User: The target is a cyclophilin-like fold protein from Bacillota: MLPMTLNMQELNGNEKYHYFDSPLPTNPSRPSGIHTGDLMLYGNNCLVLFYEDFATSYSYTPIGRLDNPAGLERVLGAGDVRVTFSDGTGGT

The starting binder is a nanobody: EVQLVESGGGLVQAGGSLRLSCAASGSVSSIFVMGWYRQAPGKQRVVVASIYIFGTTTYSNSVKGRFTISRDNAKNTVYLQMNSLKPEDTAVYYCWLFGLFGGEYWGQGTQVTVSS

Predicted structure:
Amino acid sequence: MLPMTLNMQELNGNEKYHYFDSPLPTNPSRPSGIHTGDLMLYGNNCLVLFYEDFATSYSYTPIGRLDNPAGLERVLGAGDVRVTFSDGTGGT
Amino acid sequence: EVQLVESGGGLVQAGGSLRLSCAASGSVSSIFVMGWYRQAPGKQRVVVASIYIFGTTTYSNSVKGRFTISRDNAKNTVYLQMNSLKPEDTAVYYCWLFGLFGGEYWGQGTQVTVSS
């Protein structure tokens, strides 16, 4: 599987997100907490990469987690960003 | 271009098992999620099971505990193990794939018929 690159938009200083044009399968649950490096699906078409630790009342479908999330906020920077996901680093 | 080839459908008695396979071929890049939908006569096509690129699975409530989805990344192939089949599982089963940049792709469907 080749690397995948998404344009992701900034939200709330907590997360970057990307909306797909099609609904995807979901299994939402409320996480006990959000952690830096979590990759989740909000609703049925919004992929979210979190770069802060915080509590949430929202439900997500967990997709994966980055292996080494330290410094993620700095690497991602402010504003919109292109994020490349490697098949060799596969989330969690 | 991506092609999906399903196999493994057929006729089976209630309580029996079938294993569906779906191989993706062609320019298969950026596969994000693969899975199975089914459509019973007179009904809408609905999701049965899916598996995301990093291993997260989803199941409809009607198949949880009976069906298991798995994937062989080296072959770009997804499998649906269907155990404890019921007549209500009778449907055309469609392989489905969502690529981040290529959109979604559908197989032609394979009939599964469960007799009582």

How does it sit on the target?

Expert: Its CDRs cover a largely hydrophobic surface. Binder F32 contacts target F20, L24, L47 and I63, while binder Y52, W96 and F98 gather around the target loop holding L24 and P25. Binder F54 rests on target L39, and binder L100 on target M4, L6 and F20. Numbering is sequential along each chain, with no antibody scheme. All structures and binding outcomes here are computed predictions, not measurements.

User: What happens with F54W+T58K in the binder?

Expert: It ranks far below the starting design, which remains the parent sequence. In CDR2, F54 lies against target L39, and T58 along target P25, T26 and N27. The variant has no reliable pose, so added bulk and added charge are both suspects.

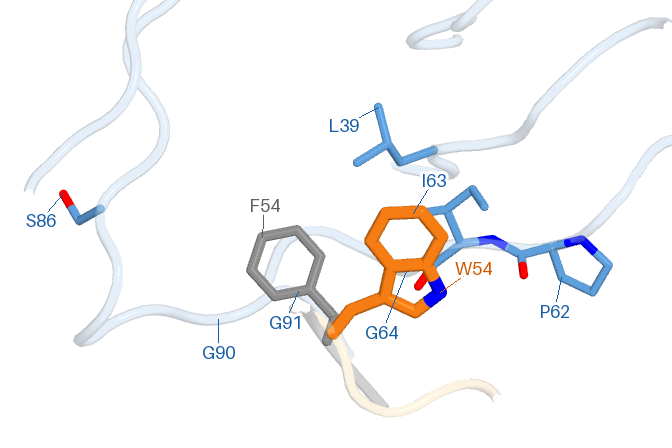
F54W, overlaid on the earlier pose near target L39 and I63, with the old side chain gray, the new one orange and target residues blue. In every panel, a dashed line is a polar contact in that particular model; the text follows the consensus of the predictions, so the two can differ.

User: And F98S, in CDR3?

Expert: That is computed to be unfavorable. The phenylalanine covers target F20, S22 and L24, and with serine the binder cannot be placed confidently. A small polar side chain probably leaves that greasy patch uncovered.

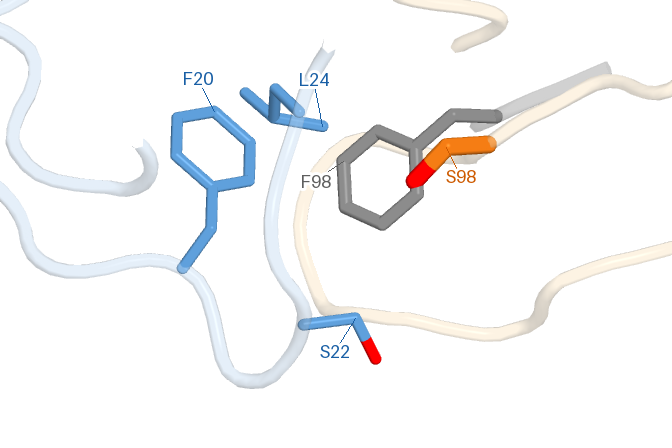
F98S beside target F20, S22 and L24.

User: How does Y52M+T56I+L100P fare?

Expert: It scores far below the parent sequence. Y52 contacts target L24 and I63 and hydrogen-bonds to the backbone of P25; T56 bonds to the backbone of target P62 and I63. Both hydroxyls disappear, and proline may distort CDR3, but no dependable pose separates these effects.

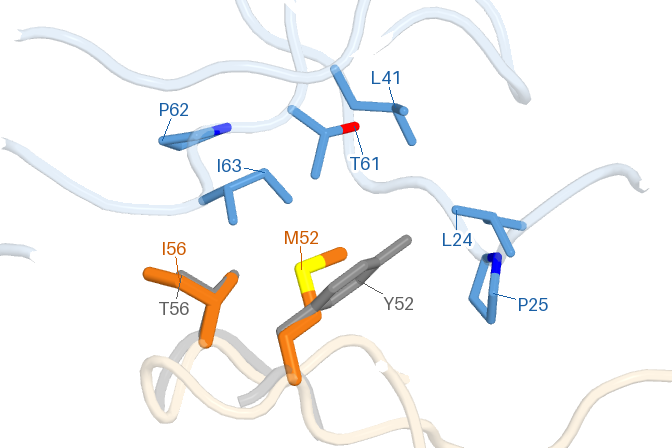
Y52M and T56I, overlaid on the earlier pose near target P25, P62 and I63.

User: What about S29N+F32W+Y52H?

Expert: The set ranks much lower, with an uncertain pose. Binder S29 only grazes target L2, so the other edits are likelier causes. Tryptophan may crowd F32's hydrophobic site, and histidine may not reach the target backbone as Y52 does.

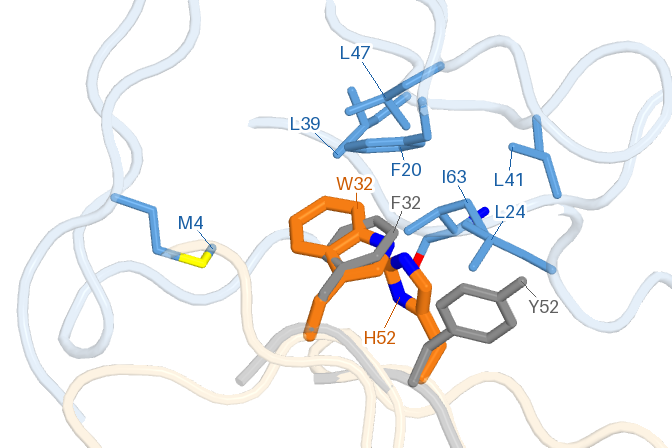
F32W and Y52H, overlaid on the earlier pose near target F20, L24 and I63.

User: And F32N+T58H+F98V?

Expert: It is computed to be strongly unfavorable, and no trustworthy pose emerges. Both binder rings that meet target F20 and L24 are lost, which plausibly matters, though the histidine replacing T58 beside target N27 could contribute.

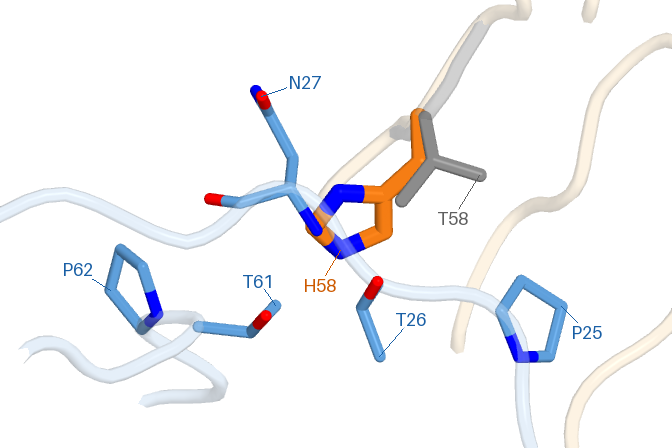
T58H, overlaid on the earlier pose near target P25, T26 and N27.

User: What does L100V do alone?

Expert: It ranks higher and becomes the parent sequence. Valine keeps leucine's contacts with target M4, L6 and F20. Elsewhere, binder F54 gains target F85, while binder T58 loses target T26. The shorter side chain may let the nanobody settle more snugly.

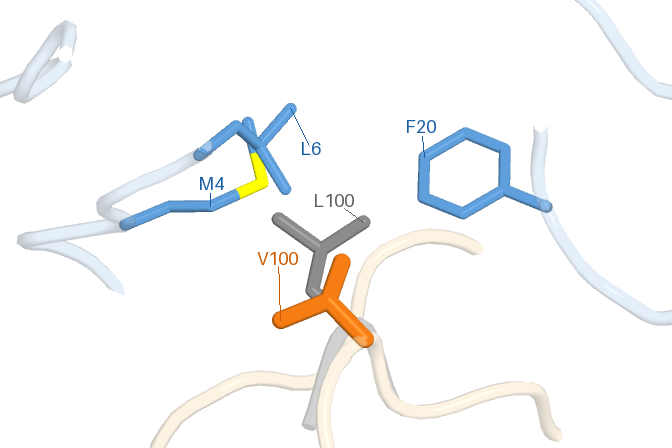
L100V against target M4, L6 and F20.

User: How does I31W+W96F compare with that?

Expert: The pair scores far below it. Binder I31 rests on target M1, whereas tryptophan finds no lasting partner. At binder position 96, the smaller ring keeps target P25 but loses L24. Binder S50 and Y52 also lose contacts with that loop, suggesting a broader loosening.

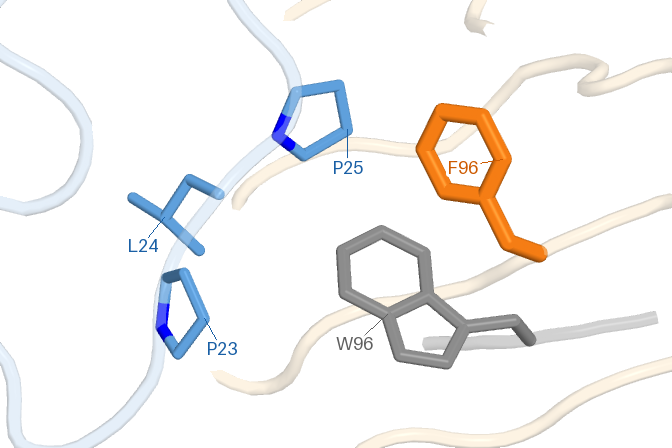
W96F beside target P23, L24 and P25.

User: And F32L+F98I+V100L?

Expert: This ranks much lower and lacks a convincing pose. It undoes the valine edit and replaces both rings on target F20 and L24 with aliphatic side chains. Hydrophobicity alone seems insufficient, though no single edit can be blamed.

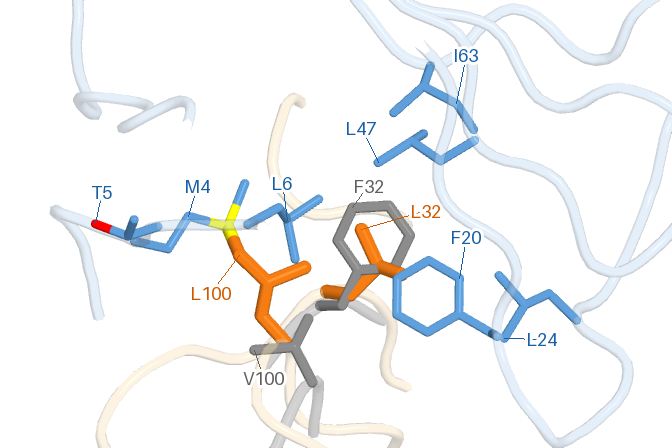
F32L and V100L near target M4, L6, F20 and L24.

User: What comes of T58P+V100A?

Expert: It is computed to be unfavorable. Alanine keeps target M4 but loses valine's contacts with L6 and F20, so it is probably too small. Proline only brushes the target loop where binder T58 contacts N27, and may share responsibility.

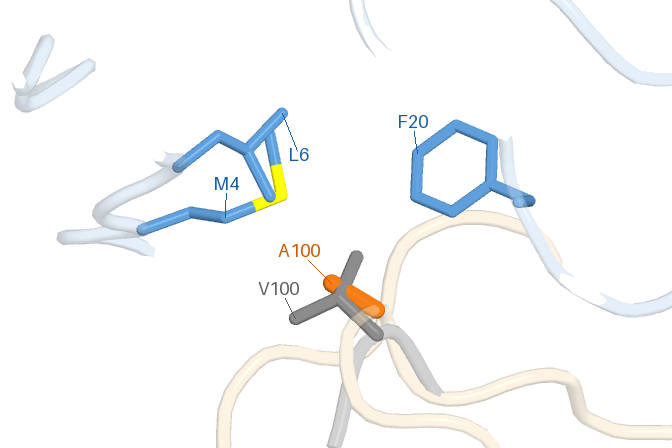
V100A beside target M4, L6 and F20.

User: What about Y52F+F54L?

Expert: The variant ranks far lower. Without its hydroxyl, binder residue 52 loses the hydrogen bond to target P25; it also leaves L24, keeping I63. At binder position 54, leucine meets only target G64, where phenylalanine reaches L2, L39, F85 and G90. Either loss could matter.

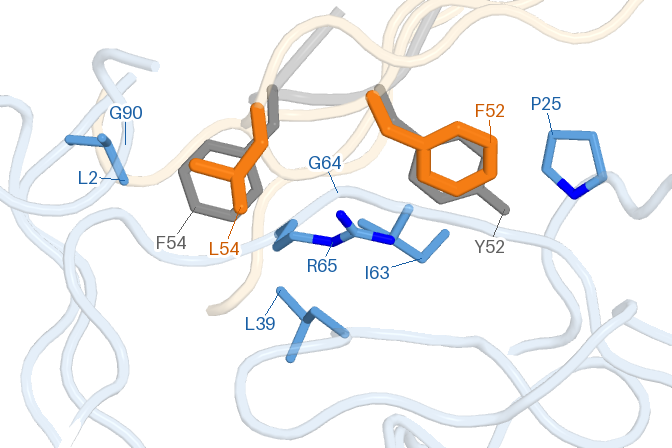
Y52F and F54L near target P25, L39, I63 and G64.

User: And F32I by itself?

Expert: It scores far below the parent sequence, with no reliable pose. F32 spans target M4, F20, L24, L47 and I63. Isoleucine is also hydrophobic, but it branches close to the backbone and may fit that space poorly.

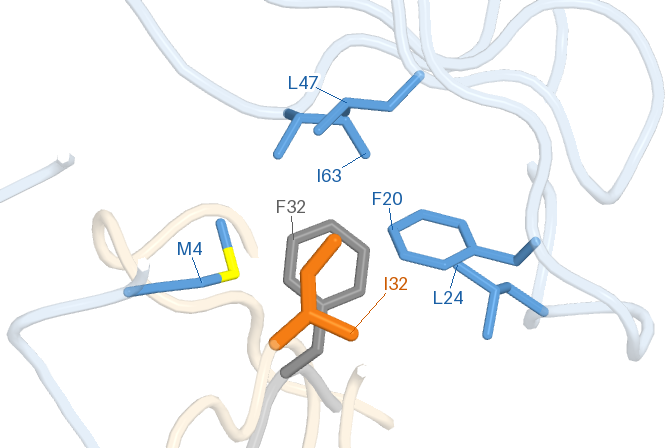
F32I among target M4, F20, L24, L47 and I63.

User: How does F54Q do?

Expert: Glutamine is computed to be strongly unfavorable, and the pose becomes uncertain. A flexible polar amide is presumably a poor substitute for a ring against target L2, L39 and F85.

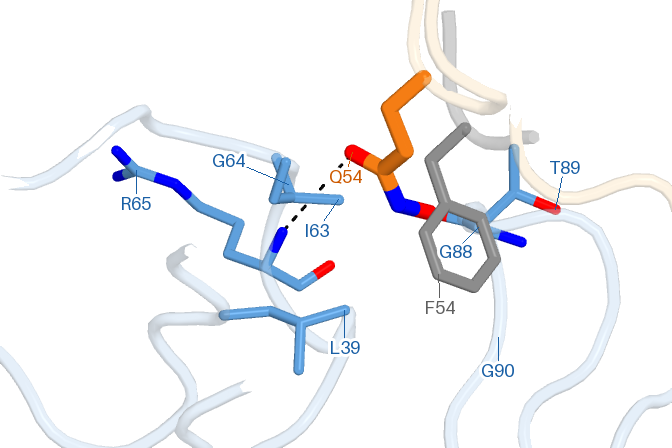
F54Q near target L39, I63 and G64.

User: What happens with S30G+T58I+F101M?

Expert: It scores above the parent sequence and replaces it. Binder S30 only skims target M1 and P3, whereas glycine forms backbone hydrogen bonds there, perhaps through added flexibility. Isoleucine extends binder position 58 from target N27 to P25 and T26 as well. Methionine loses F101's faint contact with target T5. The first two edits look the likelier contributors, but neither is isolated.

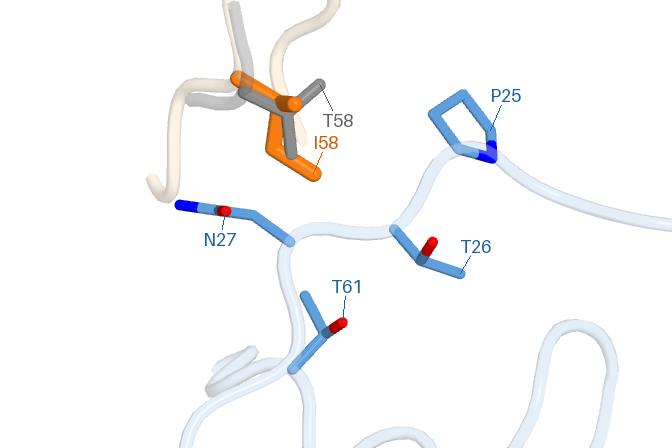
T58I along target P25, T26 and N27.

User: And F32L+E104D?

Expert: It ranks about level, so the parent sequence stays. Leucine keeps target M4 and F20 but gives up L24, L47 and I63. Aspartate just grazes target S22, while binder E104 has no steady partner. The contacts don't explain the tie, but position 32 evidently tolerates leucine in this setting.

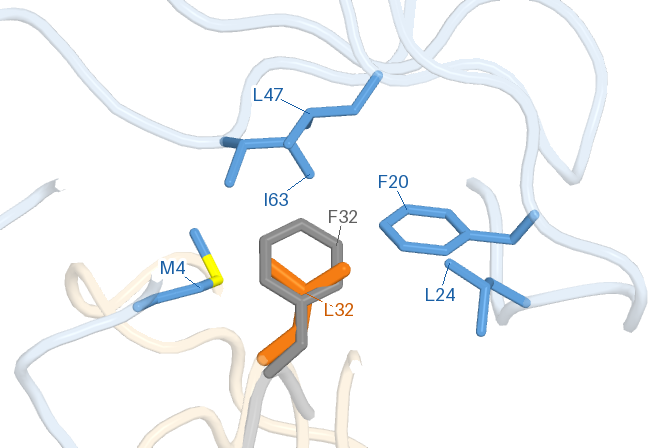
F32L among target M4, F20, L24, L47 and I63.

User: What about M34R+I53V?

Expert: The pair is computed to be favorable and is carried forward. Arginine, like methionine, only brushes target M1, and valine keeps isoleucine's contacts with target M1 and L2. Binder V47, F54 and T56 gain contacts with target P25, M4 and I63 respectively, although T56 loses its bond to P62. A small shift in seating may help, but the cause is unclear.

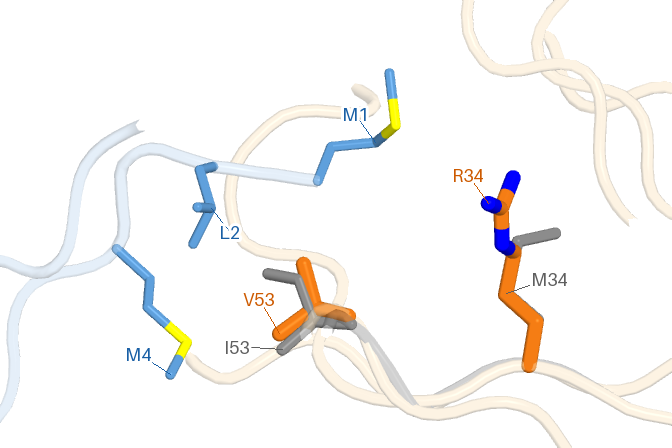
M34R and I53V near target M1, L2 and M4.

User: And S50M+V100H?

Expert: It ranks lower, leaving the parent sequence unchanged. Methionine contacts target P25, as serine does. Histidine keeps target M4 and L6 and adds a hydrogen bond to the backbone of T5, but loses F20. That bond may not repay the lost hydrophobic contact, though methionine could also be responsible.

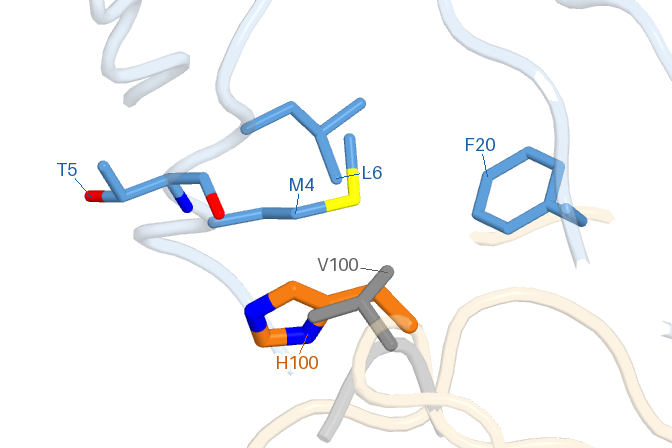
V100H beside target M4, T5, L6 and F20.

User: Which design is best overall?

Expert: The one carrying S30G+M34R+I53V+T58I+L100V+F101M, which ranks far above the start and has a confidently predicted interface: EVQLVESGGGLVQAGGSLRLSCAASGSVSGIFVRGWYRQAPGKQRVVVASIYVFGTTIYSNSVKGRFTISRDNAKNTVYLQMNSLKPEDTAVYYCWLFGVMGGEYWGQGTQVTVSS

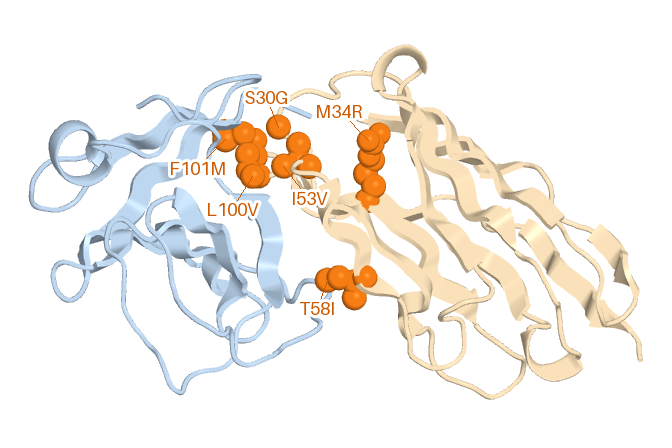
The final complex, with the target pale blue, the binder pale orange and side chains that differ from the start as orange spheres.

User: What does this target want from a binder?

Expert: The predictions favor aromatic coverage of its hydrophobic surface: binder F32 against target M4, F20, L24, L47 and I63, binder F54 against target L39 and F85, and binder W96 and F98 around target L24. Binder position 100 does best with valine, compact yet able to reach target M4, L6 and F20.

Polar contacts go to the target's backbone, with binder Y52 bonding to P25, binder T56 to I63, and binder G30 and I31 to M1. The best design also has nonpolar V53 and I58 at the edges, though their individual value is untested.

The predictions argue against serine at binder position 98, glutamine at 54 and isoleucine at 32, although leucine at 32 is tolerated in one combination. Evidence from combined edits also discourages removing the Y52 hydroxyl, putting tryptophan at 31, 32 or 54, and making position 100 tiny or polar.